# Side-chain swaps in a minibinder against a DUF4398 domain-containing protein

The target is a DUF4398 domain-containing protein from a Betaproteobacteria bacterium, and the sequence used here may be only one domain of it.

Target sequence: MAVYRSLASLLVCLVMAGCGTFSSKGEPELGFGIRAFEDGEHVYAARLLQLSLDAGLRGTSNRASAHKYLAFIHCASSRIQQCRDEFKMALEVDSSFDLRDDEAGHPIWGPAFRSVKPKK

The binder is a helical miniprotein of 72 residues.

Starting sequence: SEELEELREAVEEFKEKVKEPEHAYLAQRALERIEEMPEEEREEAIERLRRALEIQERNKEEFEEIIFDLLA

Predicted structure:
């Protein structure tokens, strides 16, 4: 799991660097935000994730990922309605969005996501 | 302007020595935001970024607050 997260971050950076000297807007902030979340720095992570979206983050998968981690942060802080709202946003920007198997079983954000996920 | 050029140099020195790669990135983003401001609005923002660069090692949280405020 950790290896795939590192490789995914490297692939995003390498693709952007391969096309020139600038990266896609918001992608570095997204990557830094995810790492901050993994390190337990939730306030900082939320600010970076929001900055990624405000900077004009593109791609349905990237935008959904930002909203997913914001949902995780809200749920971890007992802000359950805000958690559900972020999951709704993830589903709005990416209709195929779903939690990974190792995320879906979480006792707080798992039920929160299921409460907003379309049934079919 | 001479103030903006001095700030650019300060940001480059900061990026070379700062331990947190995300702080290097955020300092660069703040500089770019300042460059986009009308010239008559830049003086205060330049001094705020200069302050953030000076305090980063002592107070990373205040650095982040200043940067996020500049980027808002």
């Amino acid at each position: 799991m950790a290896v795939y997260r590192s490789l995914a971050s490297l692939l995003v950076c390498l693709v952007m660097a391969g096309c020139g000297t600038f990266s896609s807007k918001g992608e570095p902030e997204l990557g830094f935000g995810i790492r901050a979340f993994e390190d337990g720095e939730h306030v900082y992570a939320a600010r970076l994730l929001q900055l990624s979206l405000d900077a004009g983050l593109r791609g349905t998968s990237n935008r959904a990922s930002a909203h997913k981690y914001l949902a995780f942060i809200h749920c971890a802080s007992s802000r359950i309605q805000q958690c559900r709202d972020e999951f709704k946003m993830a589903l709005e920007v990416d209709s195929s969005f779903d939690l990974r198997d190792d995320e879906a079983g979480h006792p707080i954000w798992g039920p929160a996501f299921r409460s907003v996920k379309p049934k079919k | 302007s001479e103030e903006l050029e001095e700030l650019r140099e300060a940001v480059e020195e900061f990026k070379e020595k700062v331990k947190e790669p995300e702080h290097a990135y955020l300092a660069q983003r703040a500089l770019e935001r300042i460059e986009e401001m009308p010239e008559e609005e830049r003086e205060e923002a330049i001094e705020r970024l200069r302050r953030a660069l000076e305090i980063q090692e002592r107070n990373k949280e205040e650095f982040e607050e200043i940067i996020f405020d500049l980027l808002a």

The site on the target is largely helical. It offers the nonpolar side chains of Pro28, Phe32, Leu48, Leu51 and Ala55, the ring of Tyr44, and the charges of Glu29, Arg47 and, in a loop, Glu41. The binder meets it with its second and fourth helices. All structures and binding effects described here are computed, and none is measured.

Each mutant is built on the working design, meaning the best one so far, and is compared with it. At the outset this is the starting sequence.

## E64H

Against the working design, E64H likely ties on binding. Binder Glu64, in the fourth helix, rests against target Tyr44, and histidine does the same. This contact apparently does not need the negative charge. The swap is not kept.

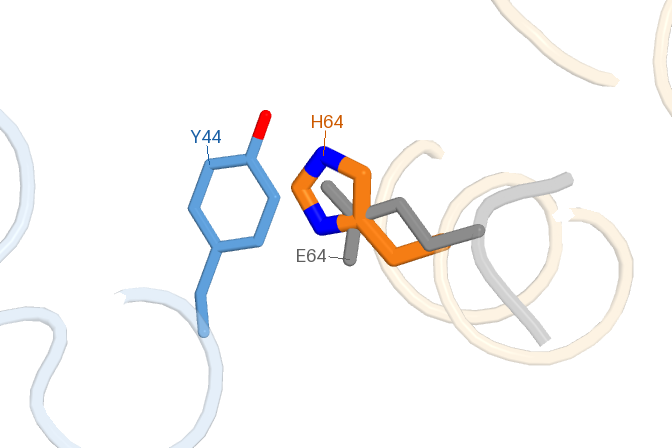
The E64H swap beside target Tyr44, with the old side chain gray, the new one orange and target residues blue. Throughout, dashed lines are the polar contacts of just the one model drawn; only those that persist from model to model count as bonds in the text.

## E22F and R29Q

In terms of predicted binding, E22F with R29Q is a large step backward. In the binder's second helix, Glu22 lies against target Phe32, and Arg29 forms a salt bridge with target Glu29. The mutant cannot be placed reliably on the target. Glutamine lacks the charge for that bridge, though the bulky ring at position 22 may also be responsible.

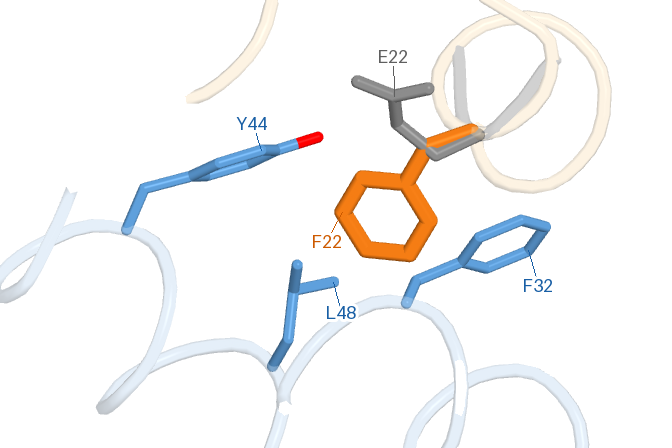
E22F, overlaid on the earlier design's pose, with target Phe32, Tyr44 and Leu48.

## Y25N and F68K

For the binder carrying Y25N and F68K, the modelled association is strongly disfavored. Binder Tyr25 covers target Pro28, Glu29 and Phe32 and hydrogen-bonds to Glu29, while binder Phe68 sits against target Tyr44, Arg47 and Leu48. No dependable binding geometry remains. Both helices lose a ring, and lysine brings a positive charge near target Arg47, so either swap could account for the loss.

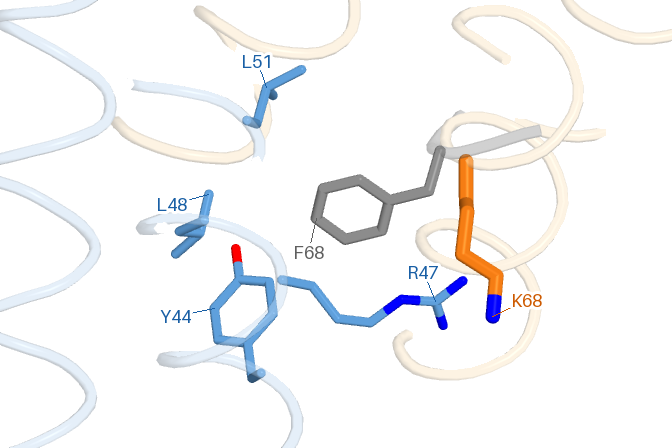
F68K, overlaid on the earlier design's pose, with target Tyr44, Arg47, Leu48 and Leu51.

## E22M

Swapped into the working design, E22M is predicted to impair binding severely. Methionine would seem a natural partner for target Phe32, which binder Glu22 touches, yet the mutant's position on the target becomes uncertain. The Phe32 contact does not explain this, and the glutamate's polar end may matter in its own right.

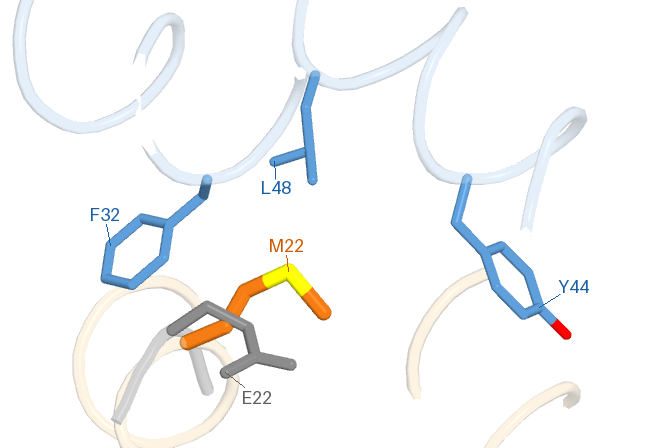
E22M near target Phe32, Tyr44 and Leu48.

## E22L and R29K

The pair E22L and R29K likely loses on binding by a wide margin. Leucine puts a branched hydrocarbon in place of the glutamate beside target Phe32, and lysine shortens the positive side chain facing target Glu29. No clear docking emerges. The result resembles that of E22M, but the two swaps share the responsibility in unknown proportion.

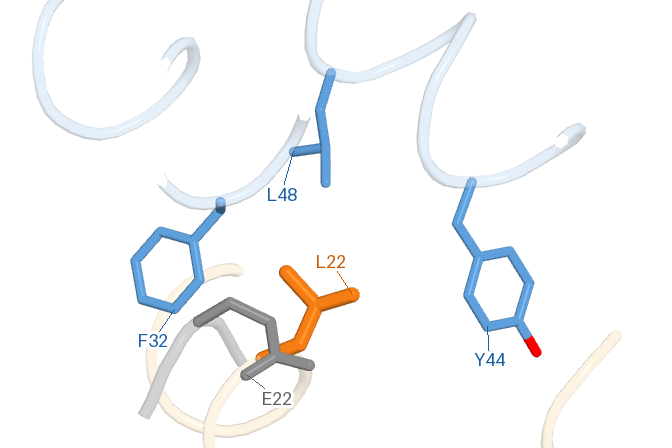
E22L near target Phe32, Tyr44 and Leu48.

## E22Q and Y25E

E22Q with Y25E is a major setback for predicted binding, and the arrangement of the complex is left in doubt. Glutamine keeps the size of binder Glu22 but removes its charge. At position 25, an acid replaces the ring that hydrogen-bonds to target Glu29, plausibly creating repulsion. The pair therefore cannot show whether glutamine alone is tolerated.

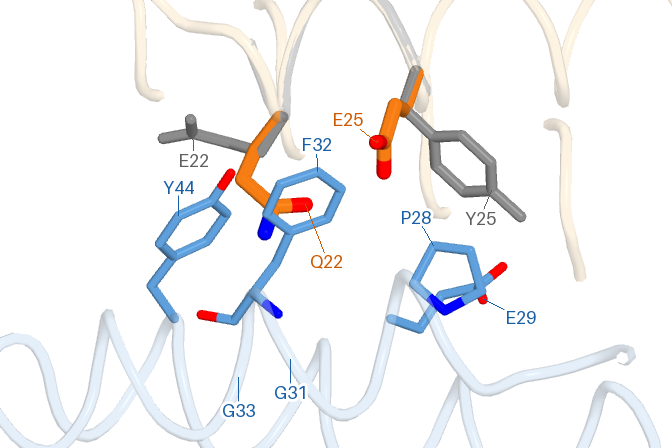
Y25E and E22Q, overlaid on the earlier design's pose, with target residues including Pro28, Glu29, Phe32 and Tyr44.

## E22V and F68E

With E22V and F68E, the computed association is heavily disfavored, and no trustworthy placement is found. Valine is shorter than the glutamate that reaches target Phe32, and is less suited to a helix. Glutamate at binder position 68 could in principle pair with target Arg47, but it gives up the nonpolar face that covers Tyr44 and Leu48.

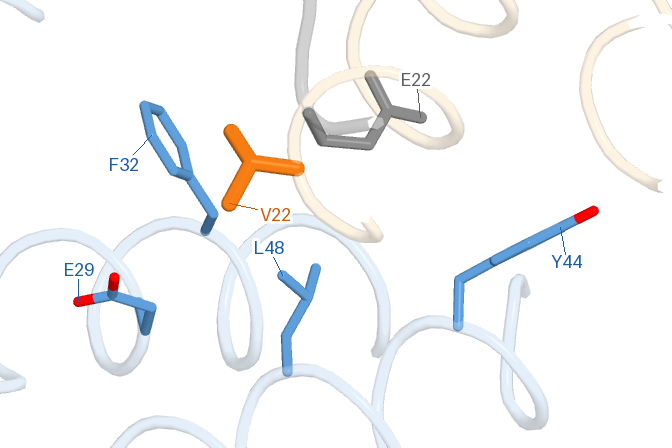
E22V near target Glu29, Phe32, Tyr44 and Leu48.

## L71Q

The L71Q swap is expected to impair binding. Binder Leu71, near the end of the fourth helix, meets target Leu51, whereas the glutamine mutant has no well-defined place on the target. An amide is a poor partner for leucine, which suggests that this nonpolar contact helps secure the end of the helix.

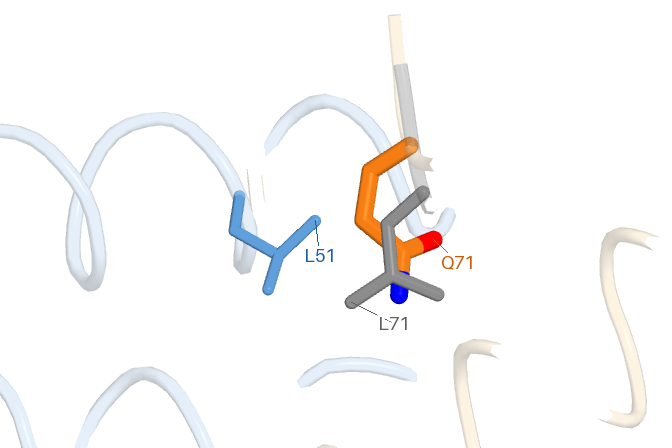
L71Q beside target Leu51.

## L26K and E64V

Against the working design, L26K with E64V likely loses heavily on binding. Binder Leu26 touches target Leu48 and binder Glu64 touches target Tyr44, but the mutant's contacts cannot be established. Burying lysine against a leucine would be costly, and valine may fit the fourth helix poorly. Neither effect is isolated here.

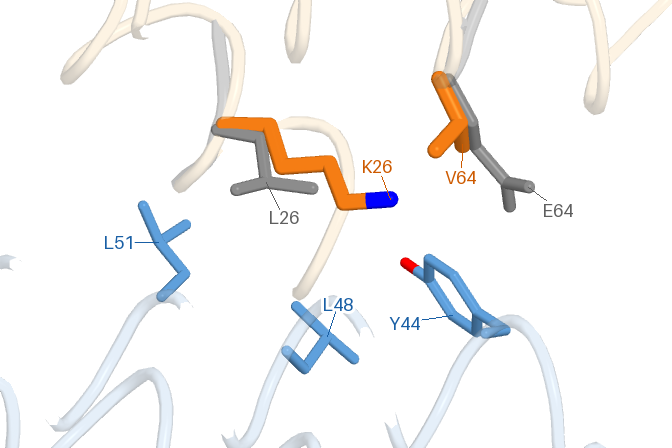
L26K and E64V, overlaid on the earlier design's pose, with target Tyr44, Leu48 and Leu51.

## E22Y and L26D

In terms of modelled binding, E22Y with L26D is a long step backward. One turn apart on the binder's second helix, these swaps put a large ring beside target Phe32 and a short acid beside target Leu48. The mutant docks without any certainty. Crowding at the first position and a stranded charge at the second are both plausible causes.

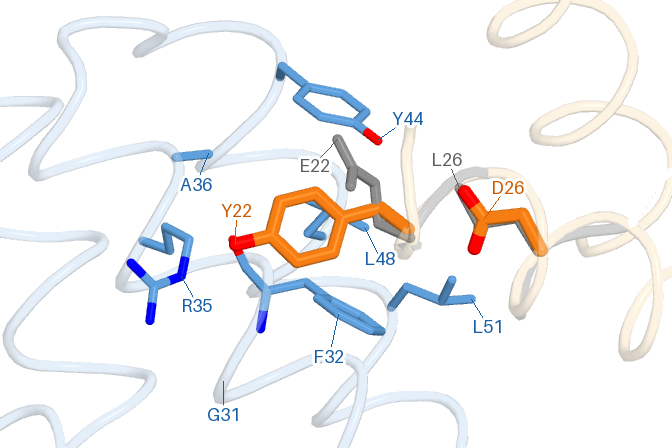
E22Y and L26D, overlaid on the earlier design's pose, with target residues including Phe32, Tyr44, Leu48 and Leu51.

## P21L and E22W

For the binder carrying P21L and E22W, predicted association is far less favorable. Binder Pro21 only grazes target Phe32, while Glu22 lies firmly against it. The mutant yields no reliable complex. Tryptophan adds considerable bulk, and removing proline may alter the start of the second helix.

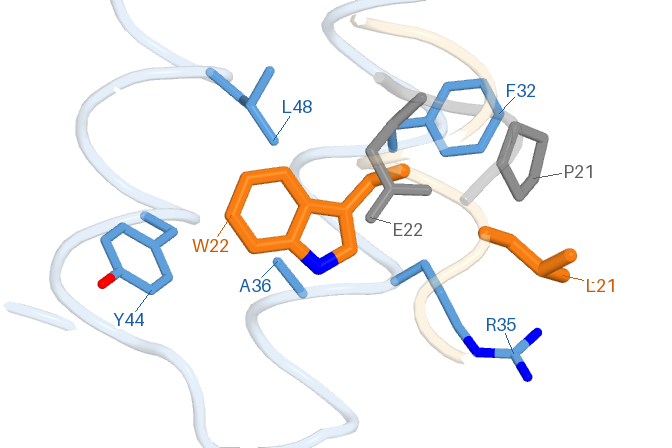
E22W and P21L near target Phe32, Arg35, Ala36, Tyr44 and Leu48.

## F68Y

Introduced alone, F68Y is computed to weaken binding sharply. Tyrosine adds just a hydroxyl to the binder ring that lies against target Tyr44, Arg47 and Leu48, yet the binding geometry becomes uncertain. The likely inference is that this spot has no room for the extra group, or no partner to repay the loss of its bonds to water.

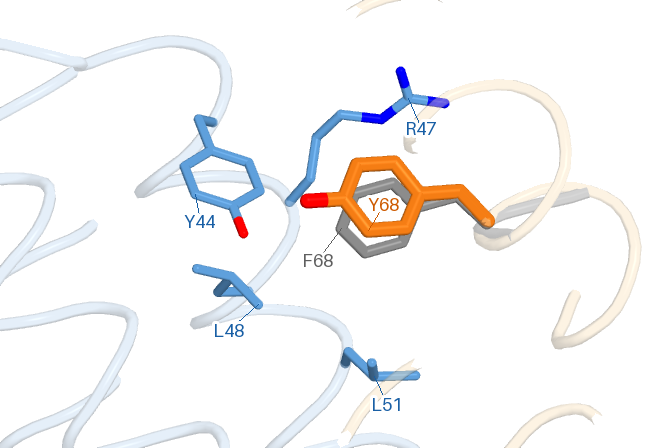
F68Y, overlaid on the earlier design's pose, with target Tyr44, Arg47, Leu48 and Leu51.

## R29K

On its own, R29K likely loses on binding. Binder Arg29 forms a salt bridge with target Glu29, and although lysine keeps the charge, the mutant has no settled placement. Arginine's longer reach and its ability to donate several hydrogen bonds may be what this pairing needs. The loss is smaller than when E22L accompanies the swap, suggesting that leucine at position 22 carries its own cost.

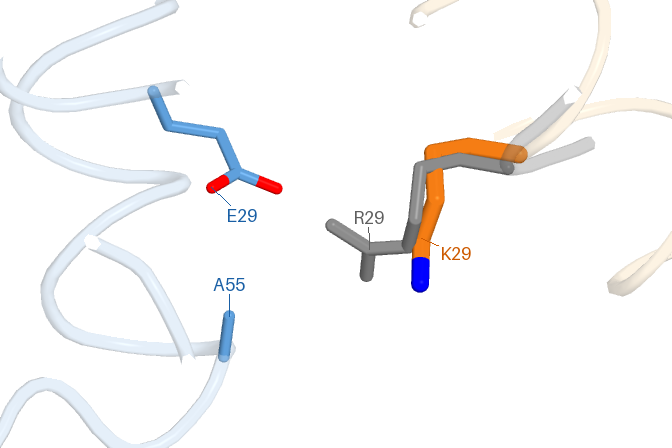
R29K with target Glu29 and Ala55.

## Y25I and E65A

Y25I with E65A is a step backward in predicted binding. Isoleucine could still offer a nonpolar surface to target Pro28 and Phe32, but its side chain cannot hydrogen-bond to Glu29. Alanine removes the salt bridge between binder Glu65 and target Arg47. With a polar link gone from each helix, the mutant is not convincingly docked, and either loss may matter.

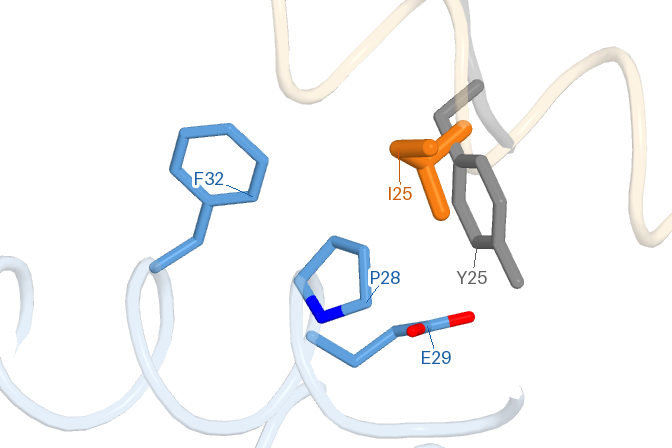
Y25I near target Pro28, Glu29 and Phe32.

## Y25N and E64F

With Y25N and E64F, the modelled association is markedly disfavored, and its geometry is unresolved. Asparagine probably covers less of target Pro28 and Phe32 than the tyrosine ring does, while phenylalanine brings a bulky, uncharged group to target Tyr44. Both mutants containing Y25N fare very poorly, although each carries a second swap.

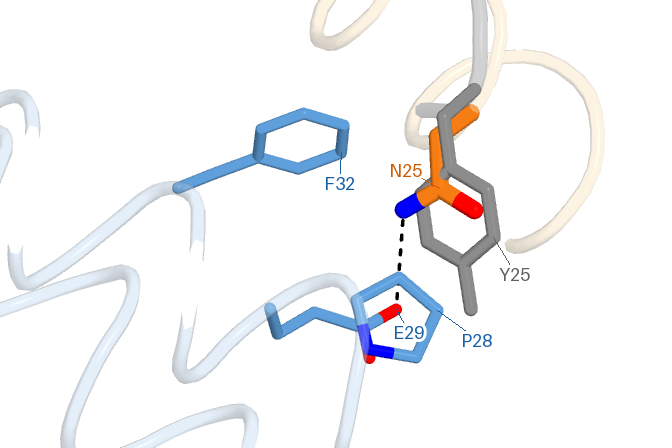
Y25N near target Pro28, Glu29 and Phe32.

## L26Y and F68L

Swapped in together, L26Y and F68L are predicted to impair binding greatly. Both binder positions touch target Leu48, one from each helix, and the swaps enlarge the first side chain while shrinking the second. The mutant cannot be positioned with assurance, so the exchange of bulk does not appear to balance out. The pair does not reveal how either swap behaves alone.

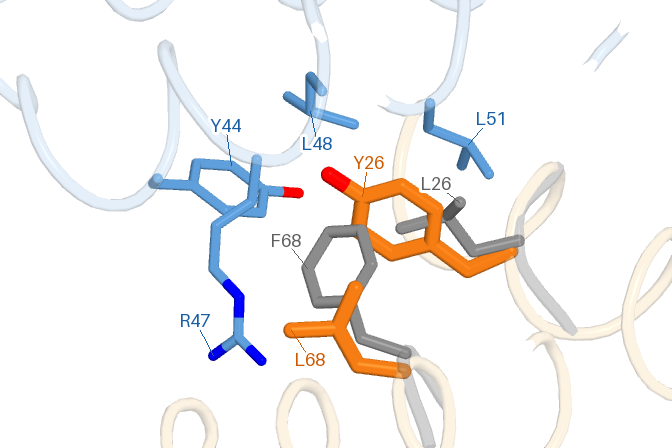
F68L and L26Y, overlaid on the earlier design's pose, with target Tyr44, Arg47, Leu48 and Leu51.

## Y25H and E64R

Against the working design, Y25H with E64R likely wins on binding by a wide margin. Binder His25 preserves the tyrosine's contacts with target Pro28, Glu29 and Phe32, including the hydrogen bond to Glu29. Binder Arg64 still lies against target Tyr44 and adds a salt bridge to Glu41 in the loop.

Turning an acid into a base near Glu41 is an attractive explanation, but the smaller ring at position 25 may also fit better, and the two are not tested separately. Both swaps enter the working design.

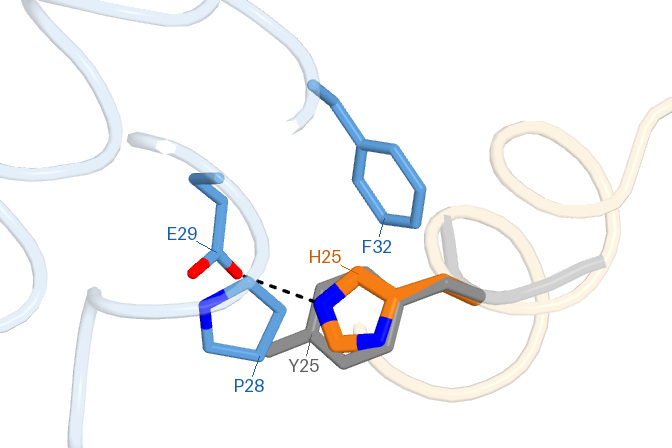
Y25H near target Pro28, Glu29 and Phe32.

## E47R

In terms of predicted binding, E47R is neither a gain nor a loss relative to the new working design. Binder position 47, not to be confused with target Arg47, lies in the third helix and makes no lasting contact with the target as either glutamate or arginine. The charge reversal is presumably too remote to matter, and it is not kept.

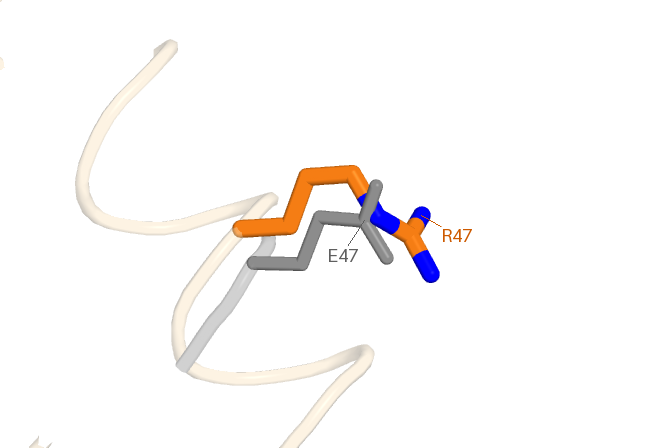
The binder's E47R swap, with no target residue close enough to be drawn.

## F68L

For the binder carrying F68L, the computed association is favored over the working design. In that design, binder Phe68 touches target Tyr44, Arg47, Leu48 and Leu51, and leucine retains only the first two. Target Arg47 also changes partner, forming its salt bridge with binder Asp69 instead of Glu65.

A smaller nonpolar side chain may let the fourth helix settle more comfortably, even though it touches less of the target. The earlier loss with F68L could thus reflect the accompanying L26Y or the absence of His25 and Arg64. The swap is kept.

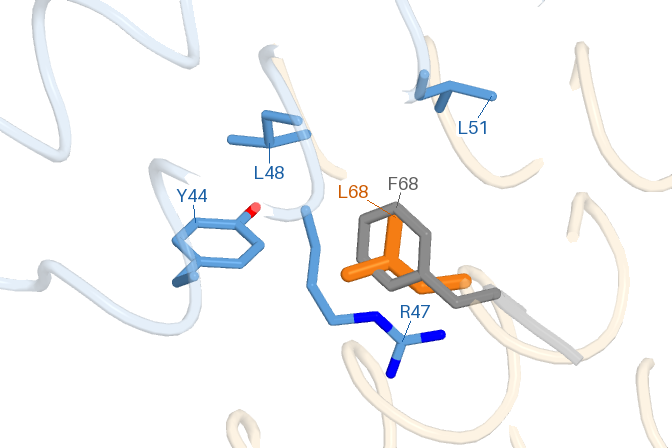
F68L near target Tyr44, Arg47, Leu48 and Leu51.

## The resulting design and what the target favors

The best design overall carries Y25H, E64R and F68L. It is predicted to bind far better than the starting design, and its interface is modelled with confidence.

Final sequence: SEELEELREAVEEFKEKVKEPEHAHLAQRALERIEEMPEEEREEAIERLRRALEIQERNKEEFREIILDLLA

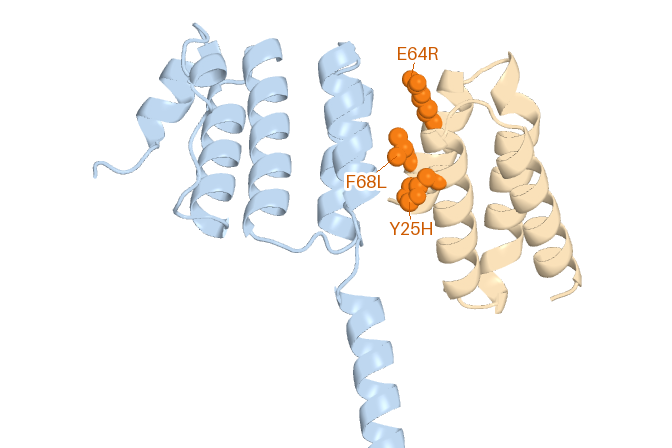
The whole final complex, with the target pale blue, the binder pale orange and the side chains that differ from the start as orange spheres.

On the binder's second helix, the predictions favor glutamate at position 22, which in the final model touches target Phe32 and hydrogen-bonds to Tyr44. Every mutant that replaces it fares far worse, though only methionine is tested alone. Position 25 appears to need a ring that can both cover target Pro28 and Phe32 and hydrogen-bond to Glu29, as histidine does. Leucine at position 26 suits target Leu48, and arginine at position 29 is preferred to lysine opposite target Glu29.

On the fourth helix, the predictions favor arginine at position 64, at least in company with His25, where it reaches target Glu41 and lies along Tyr44. Position 68 does best with a modest nonpolar side chain such as leucine, against target Tyr44 and Arg47. An acid, here Asp69, pairs with target Arg47, and leucine at position 71 covers target Leu51.

The predictions argue against a hydroxyl-bearing ring at position 68, a polar replacement for Leu71, and a hydrophobic replacement for Glu22 chosen merely because target Phe32 is close. Charges at positions 26 and 68, and asparagine or glutamate at 25, also look unfavorable, although that evidence comes only from paired swaps.